A glutamate stood out on this helical face of hemerythrin, a protein from Burkholderiales. In the starting complex it met an isoleucine, a lysine and a glutamine from the binder, a 92-residue minibinder built largely of strands. All structures and binding effects described here came from computation, and none was measured.

Target sequence: MDNIYEALRESHDLQRKLCRQLVRIKPEDPRAQEIYRELRIELAAHAAAEERFLYAPILLDDLGLKPSRHALSEHHEIDECVEALGEARDNPKAWPELAKKLSHEVHHHLKEEETKFFQLSGKILSELQKSSLAGKYRRDLKRMRGVVA

Starting binder: MIIVFYVDGIKIQIIVINGNIVAKRVSARDEIISVEVKLEVLDDGTIIVTAIVKIRNKKDKNKVRTYELRQTATKNKDGDEDLEDSVKLIGN

This is the structural model for those sequences.
Amino acid sequence: MDNIYEALRESHDLQRKLCRQLVRIKPEDPRAQEIYRELRIELAAHAAAEERFLYAPILLDDLGLKPSRHALSEHHEIDECVEALGEARDNPKAWPELAKKLSHEVHHHLKEEETKFFQLSGKILSELQKSSLAGKYRRDLKRMRGVVA
Amino acid sequence: MIIVFYVDGIKIQIIVINGNIVAKRVSARDEIISVEVKLEVLDDGTIIVTAIVKIRNKKDKNKVRTYELRQTATKNKDGDEDLEDSVKLIGN
Repeated sequence: MDNIYEALRESHDLQRKLCRQLVRIKPEDPRAQEIYRELRIELAAHAAAEERFLYAPILLDDLGLKPSRHALSEHHEIDECVEALGEARDNPKAWPELAKKLSHEVHHHLKEEETKFFQLSGKILSELQKSSLAGKYRRDLKRMRGVVA
Repeated sequence: MIIVFYVDGIKIQIIVINGNIVAKRVSARDEIISVEVKLEVLDDGTIIVTAIVKIRNKKDKNKVRTYELRQTATKNKDGDEDLEDSVKLIGN
């Protein structure tokens, strides 16, 4: 049975896989840029769809205001890490540390979200919303992957 | 409503609640000088959000750009939303 949390976890699992690959690969390996590109696209597309179809509904509830603002702040930190790593494309000395920082921020955000934010959202969203938001998120994720590619 | 646009590698995020801008954000390398948002709701339920956003690079104050950002949300047959984005550079 599809629900918003299952849909989000699929992207989260891909993000974690790409982060592990990114940190393990040598910066001078041409595949490093391909892994970075795939991770950048997935992070950006996931964040946009999640903000629109999970955070926005939660933000409107009094219980969800602070957690949603925190989650948005963490998305911004990840965006900054992605940008910083991209700027280090031709700097193999800086790249490994920035890749580790990006991976750390992503893992931290995803763990906090899956352990705290999902539970909070479960108190706010109806069962019908959990199901209907899954479809909206998946559709927007696909669209946004094309937009940010 | 959370409005997200990507333009020239820049993410622009605007949060609108009850017709008011309650938050706006761009990457730390840039700053938003101004934002004007117009929201239109058509008879068929289509929502059009138009934002005029002026952005300045923090390290190069001469690098100023003005964008017209438009998002159109149209309901499809299944009751889901179809989204279209458009971005237009209107000043630099």

That glutamate was the target's Glu51. Edits always refer to binder residues.

## Trial 1: Ile17Ala

Ile17, on the binder's second strand, only grazed target Leu59. Trimming it to alanine gave a predicted loss. Ala17 made no lasting contact, and binder Arg25 lost its hydrogen bond to the backbone of target Leu72. The larger side chain may have helped seat the sheet.

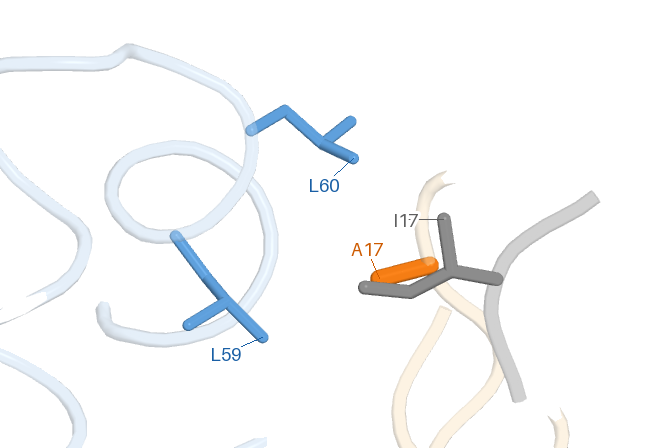
Ile17Ala near Leu59 and Leu60, with the old side chain in gray, the new one in orange and target residues in blue. In every panel, a dashed line is a polar contact in that particular model; only those that persist from model to model count as bonds in the text.

## Trial 2: Ile2Tyr

Ile2, on the first strand, rested against target Glu51, Ala56 and Leu72. The tyrosine variant underperformed in silico. Tyr2 hydrogen-bonded to Glu51 and lay against it and Arg52, but left Ala56 and Leu72, while binder Ala28 lost its backbone hydrogen bond to target Glu80. The new polar contact apparently did not repay the lost nonpolar fit.

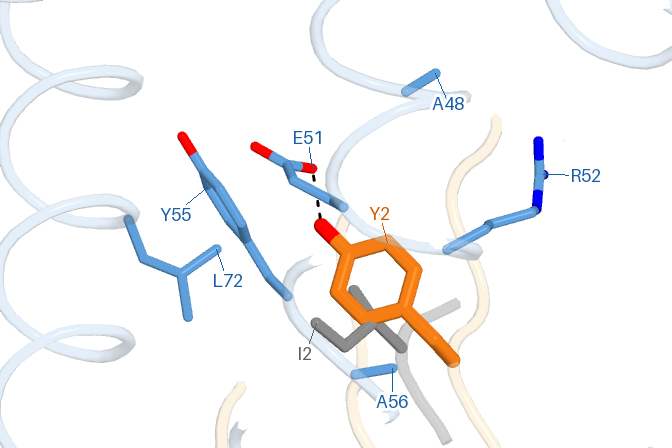
Ile2Tyr with target Glu51, Arg52, Ala56 and Leu72.

## Trial 3: Ile2Asp, Ser27Asp and Ala28Arg

Ile2 was edited along with two loop residues: Ser27, which brushed target Glu80 and Glu83, and Ala28, whose backbone bonded to that Glu80. The result was far inferior by the score. The binder could not be placed reliably, so its new contacts were unknown. Aspartates near target glutamates could plausibly have been repelled, though no edit was isolated.

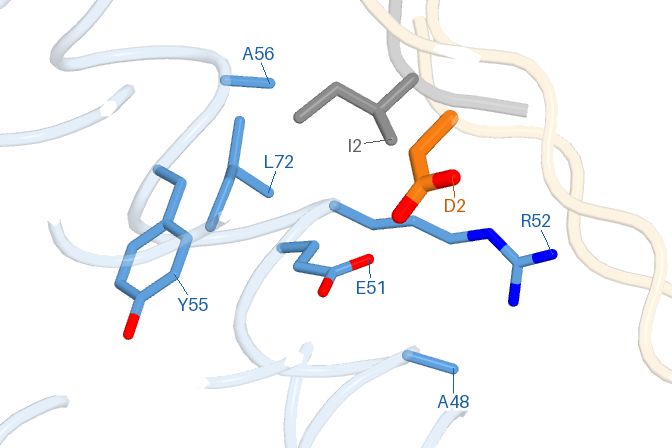
Ile2Asp with target Glu51, Tyr55, Ala56 and Leu72.

## Trial 4: Gln13Leu

Gln13, on the second strand, hydrogen-bonded to target Glu51. Leucine brought a predicted gain, and this design became the running best. Leu13 only skimmed Glu51 and Leu72, but binder Ile15 now settled against target Leu59. A nonpolar neighbor may have let the strand sit better, with binder Lys11 still available to pair with Glu51.

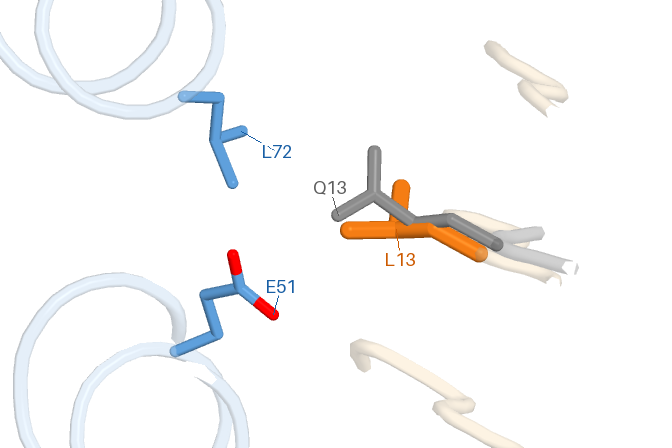
Gln13Leu with target Glu51 and Leu72.

## Trial 5: Arg25Met

Arg25, on the third strand, lay against target His76 and hydrogen-bonded to the Leu72 backbone. The methionine variant was expected to be a weaker binder than the running best. Met25 hardly reached either residue, and binder Ile2 lost contact with target Tyr55. Methionine's side chain cannot donate a hydrogen bond, which probably mattered here.

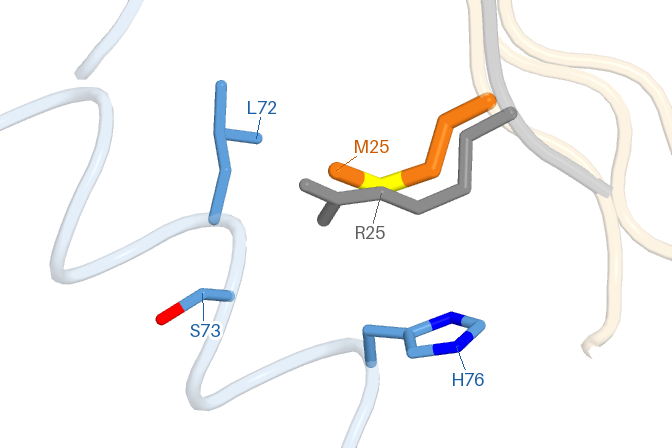
Arg25Met with target Leu72, Ser73 and His76.

## Trial 6: Ala23Leu, Glu81Gln and Asp85Asn

Ala23, on the third strand, grazed target Arg69. On the seventh, Glu81 grazed target Arg139 and Asp85 formed a salt bridge with Arg143. Together the edits underperformed in silico. All three new residues made only marginal contact, the Arg143 bridge disappeared, and binder Asp82 lost its bridge to Arg139. Removing negative charge opposite these arginines was a likely cause.

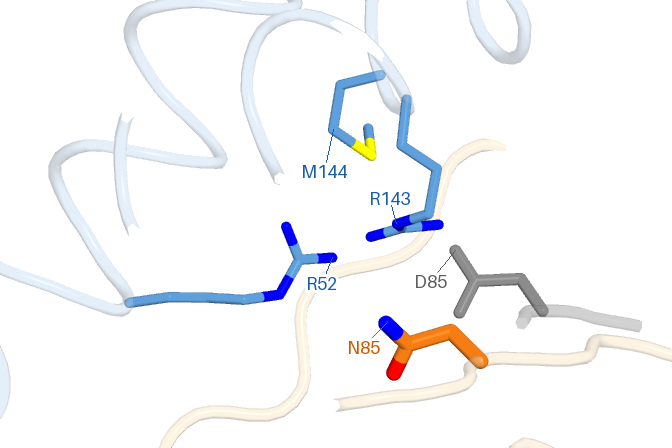
Asp85Asn with target Arg52, Arg143 and Met144.

## Trial 7: Tyr6Phe and Asn57Asp

Tyr6, on the first strand, nestled against target Ala44, Met144 and Val148, whereas Asn57, on the fifth, had no stable partner. A predicted loss followed. Phe6 kept those contacts and added Ala48, and Asp57 stayed off the target. The binder's loop lost its Ala28 hydrogen bond to target Glu80 and its Arg29 bridge to Glu87. Local contacts explained little about why.

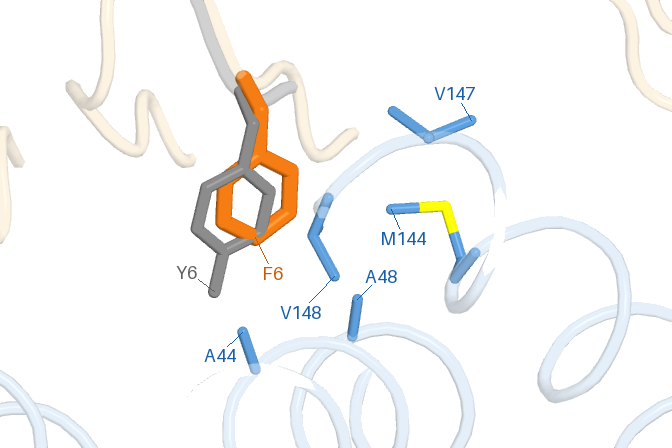
Tyr6Phe with target Ala44, Ala48, Met144 and Val148.

## Trial 8: Ile33Leu and Asp80Glu

Ile33, on the fourth strand, had no steady contact with the target, and binder Asp80, on the seventh, lightly touched target Lys136 and Arg139. This pair outperformed the running best in silico and replaced it. Leu33 remained off the interface, while the binder's new Glu80 lay along Arg139 and formed a salt bridge with it. Glutamate's extra reach probably helped, although Leu33 may have contributed.

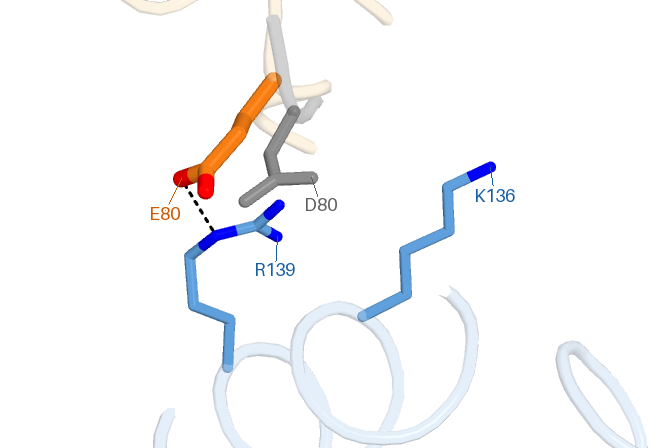
Asp80Glu with target Lys136 and Arg139.

## Trial 9: Ile17Phe and Glu81Arg

In the running best, Ile17 leaned on target Leu60, and Glu81 brushed target Phe53 and Arg139. The predicted loss was large. Phe17 still met Leu60, but Arg81 found no partner. Binder Ile2 left target Tyr55, though binder Ala28 gained contact with target Glu80. Either the bulky ring or a positive charge near Arg139 could have been responsible.

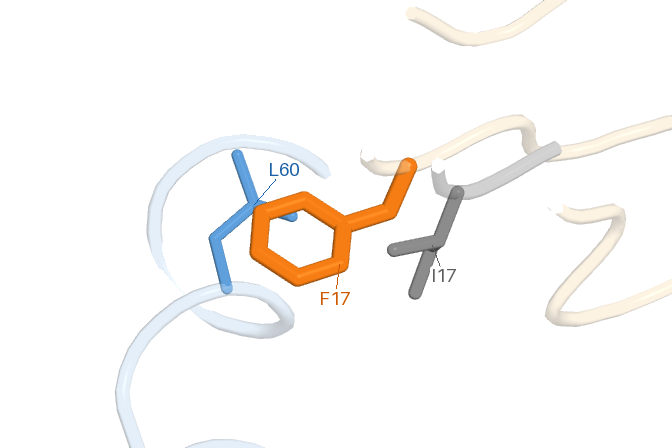
Ile17Phe with target Leu60.

## Trial 10: Ile2Leu, Ala28Leu and Asp85Trp

Ile2 touched target Glu51, Tyr55 and Ala56, Ala28 bonded through its backbone to target Glu80, and Asp85 bridged target Arg52 and Arg143. The variant was inferior by the score. Leu2 traded Tyr55 for Leu59 and Leu72, Leu28 rested on target Glu80 and Glu83, and Trp85 covered Arg52, Phe53 and Arg143. The hydrogen bond and Asp85's bridges were gone, as was binder Lys11's bridge to target Asp79. Extra nonpolar contact seemed a poor exchange for these polar links.

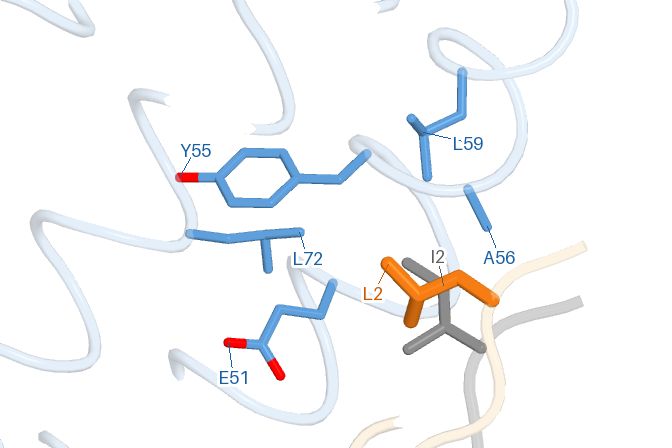
Ile2Leu with target Glu51, Tyr55, Ala56, Leu59 and Leu72.

## Trial 11: Ile2Leu and Ile17Thr

Ile2 sat against target Glu51, Tyr55 and Ala56, and Ile17 against Leu60. With both edited, the design was expected to be a much weaker binder. Leu2 swapped Tyr55 for Leu72, and the smaller, polar Thr17 lost hold of the target. Both positions appeared sensitive to side-chain shape, but their effects could not be separated.

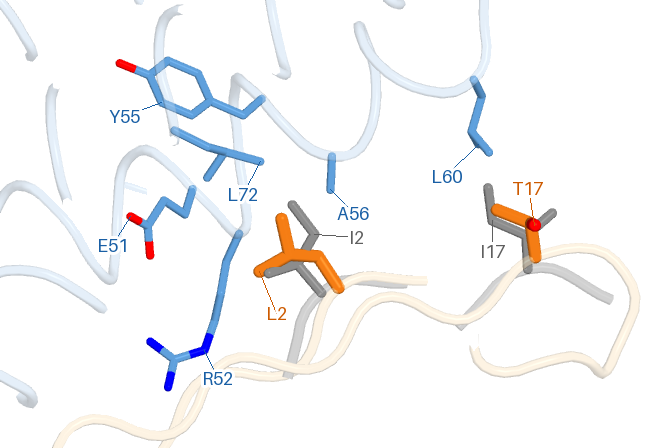
Ile2Leu and Ile17Thr with target Glu51, Tyr55, Ala56, Leu60 and Leu72.

## Trial 12: Ala28Lys

Ala28 held target Glu80 through a backbone hydrogen bond. Lysine left the predicted binding essentially unchanged, so the running best stayed. Lys28 kept the bond and lay against Glu80 without forming a salt bridge, and binder Ile2 picked up target Leu72. The useful contact here probably belonged to the backbone.

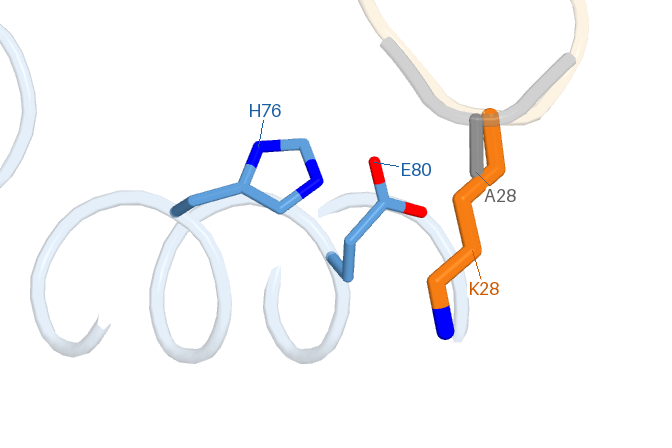
Ala28Lys with target His76 and Glu80.

## Trial 13: Ala28Lys, Arg29Lys and Ala51Val

Beside Ala28 and its backbone bond, Arg29 lay against target Glu83 and bridged both Glu83 and Glu87. Binder Ala51, on the fifth strand, had no lasting contact. The combination was superior by the score and became the running best. Lys28 behaved as before, Lys29 kept only Glu83, Val51 stayed off the target, and binder Asp85 lost its bridge to target Arg52.

These contacts did not explain the gain. Since Ala28Lys alone had been neutral, the other edits or the combination presumably mattered, perhaps because valine favors strand structure.

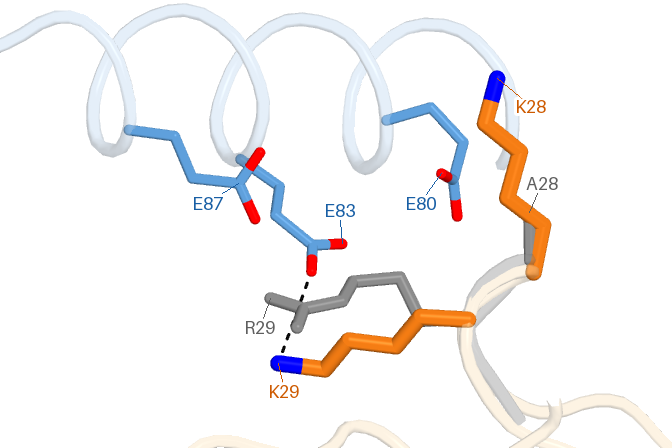
Arg29Lys and Ala28Lys with target Glu80, Glu83 and Glu87.

## Trial 14: Glu80Pro, Leu83Pro and Asp85Thr

On the binder's seventh strand, Glu80 bridged target Arg139, Leu83 rested on Phe53 and Arg143, and Asp85 bridged Arg143. The edits produced a predicted loss. Pro80 merely grazed Lys136, Pro83 kept only Phe53, and Thr85 hydrogen-bonded to Arg143. Contacts shifted elsewhere too, with binder Ile17 leaving target Leu60. Both salt bridges were gone, and the prolines, lacking a backbone NH, may have distorted the strand.

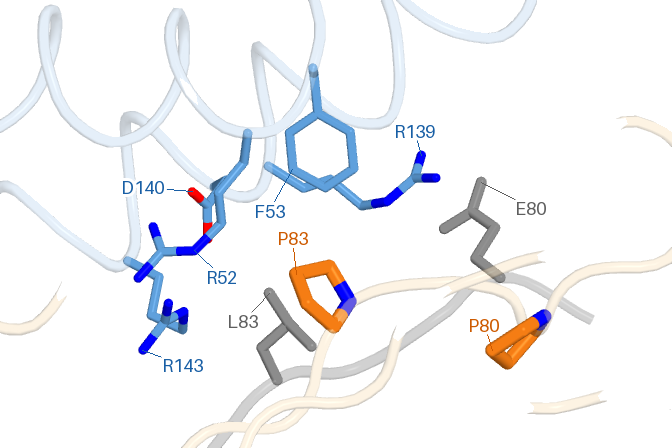
Leu83Pro and Glu80Pro with target Phe53, Arg139 and Arg143.

## Trial 15: Ile15Tyr

Ile15, on the second strand, pressed against target Leu59. Tyrosine underperformed in silico by a wide margin. Tyr15 still touched Leu59, but binder Ile17 came off target Leu60, and new links from binder Lys29 to target Glu87 and from the binder's Glu81 backbone to target Arg139 did not compensate. The ring was probably too bulky for this spot.

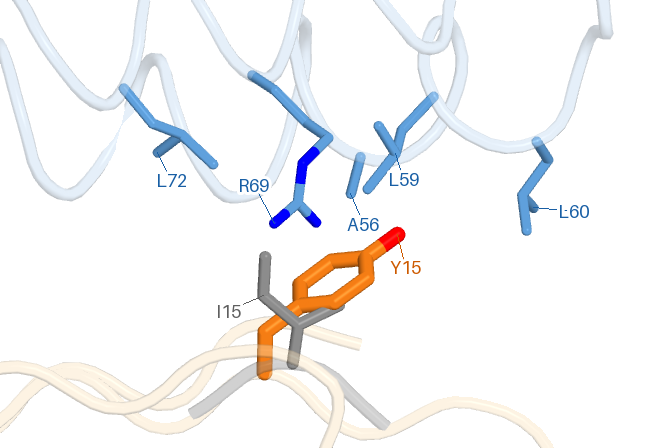
Ile15Tyr with target Ala56, Leu59, Leu60 and Leu72.

## Trial 16: Gln71Arg and Glu81Gln

Gln71, on the sixth strand, skimmed target Arg52 and Arg143, and Glu81 skimmed Phe53 and Arg139. This variant was expected to be a weaker binder. Arg71 sat close to Arg52 and Arg143, and Gln81 made no steady contact. Binder Val4 lost its backbone hydrogen bond to Arg52, although binder Lys29 gained a bridge to target Glu87. Repulsion between arginines was a plausible cause, alongside the lost acid.

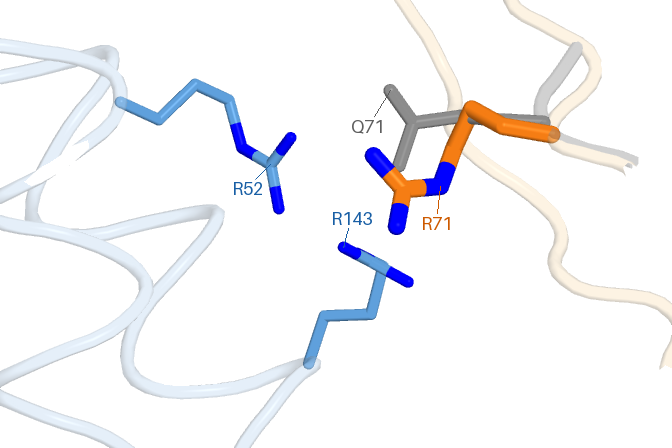
Gln71Arg with target Arg52 and Arg143.

## What this target wanted

The overall best came from trial 13 and carried Gln13Leu, Ala28Lys, Arg29Lys, Ile33Leu, Ala51Val and Asp80Glu. Its interface was confidently modelled, and it was expected to be a far stronger binder than the start.

Final binder: MIIVFYVDGIKILIIVINGNIVAKRVSKKDEILSVEVKLEVLDDGTIIVTVIVKIRNKKDKNKVRTYELRQTATKNKDGEEDLEDSVKLIGN

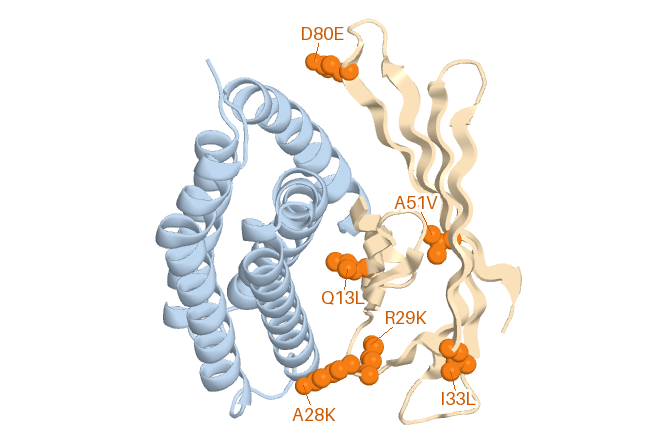
The final complex, with the target in pale blue, the binder in pale orange and side chains that differ from the start as orange spheres.

The predictions favored medium-sized aliphatic side chains along the target's nonpolar patch: binder Ile2 on Tyr55 and Ala56, Ile15 on Leu59 and Ile17 on Leu60, with leucine preferred over glutamine at position 13. Binder Val4 covered target Ala48, and Tyr6 covered Ala44, Met144 and Val148.

Around that patch, they favored complementary charge. Binder Lys11 paired with target Glu51 and Asp79, and Lys29 with Glu83, while the binder's Glu80, Asp82 and Asp85 faced target Arg139 and Arg143, with Leu83 resting on Phe53 and Arg143. Binder Arg25 and the backbone at position 28 supplied hydrogen bonds to target Leu72 and Glu80.

The predictions disfavored aromatic rings at binder positions 2 and 15, a smaller residue at 17 and methionine at 25. On the less direct evidence of combined edits, they also argued against prolines in the seventh strand, removing its acids, and placing like charges opposite the target's arginines or glutamates.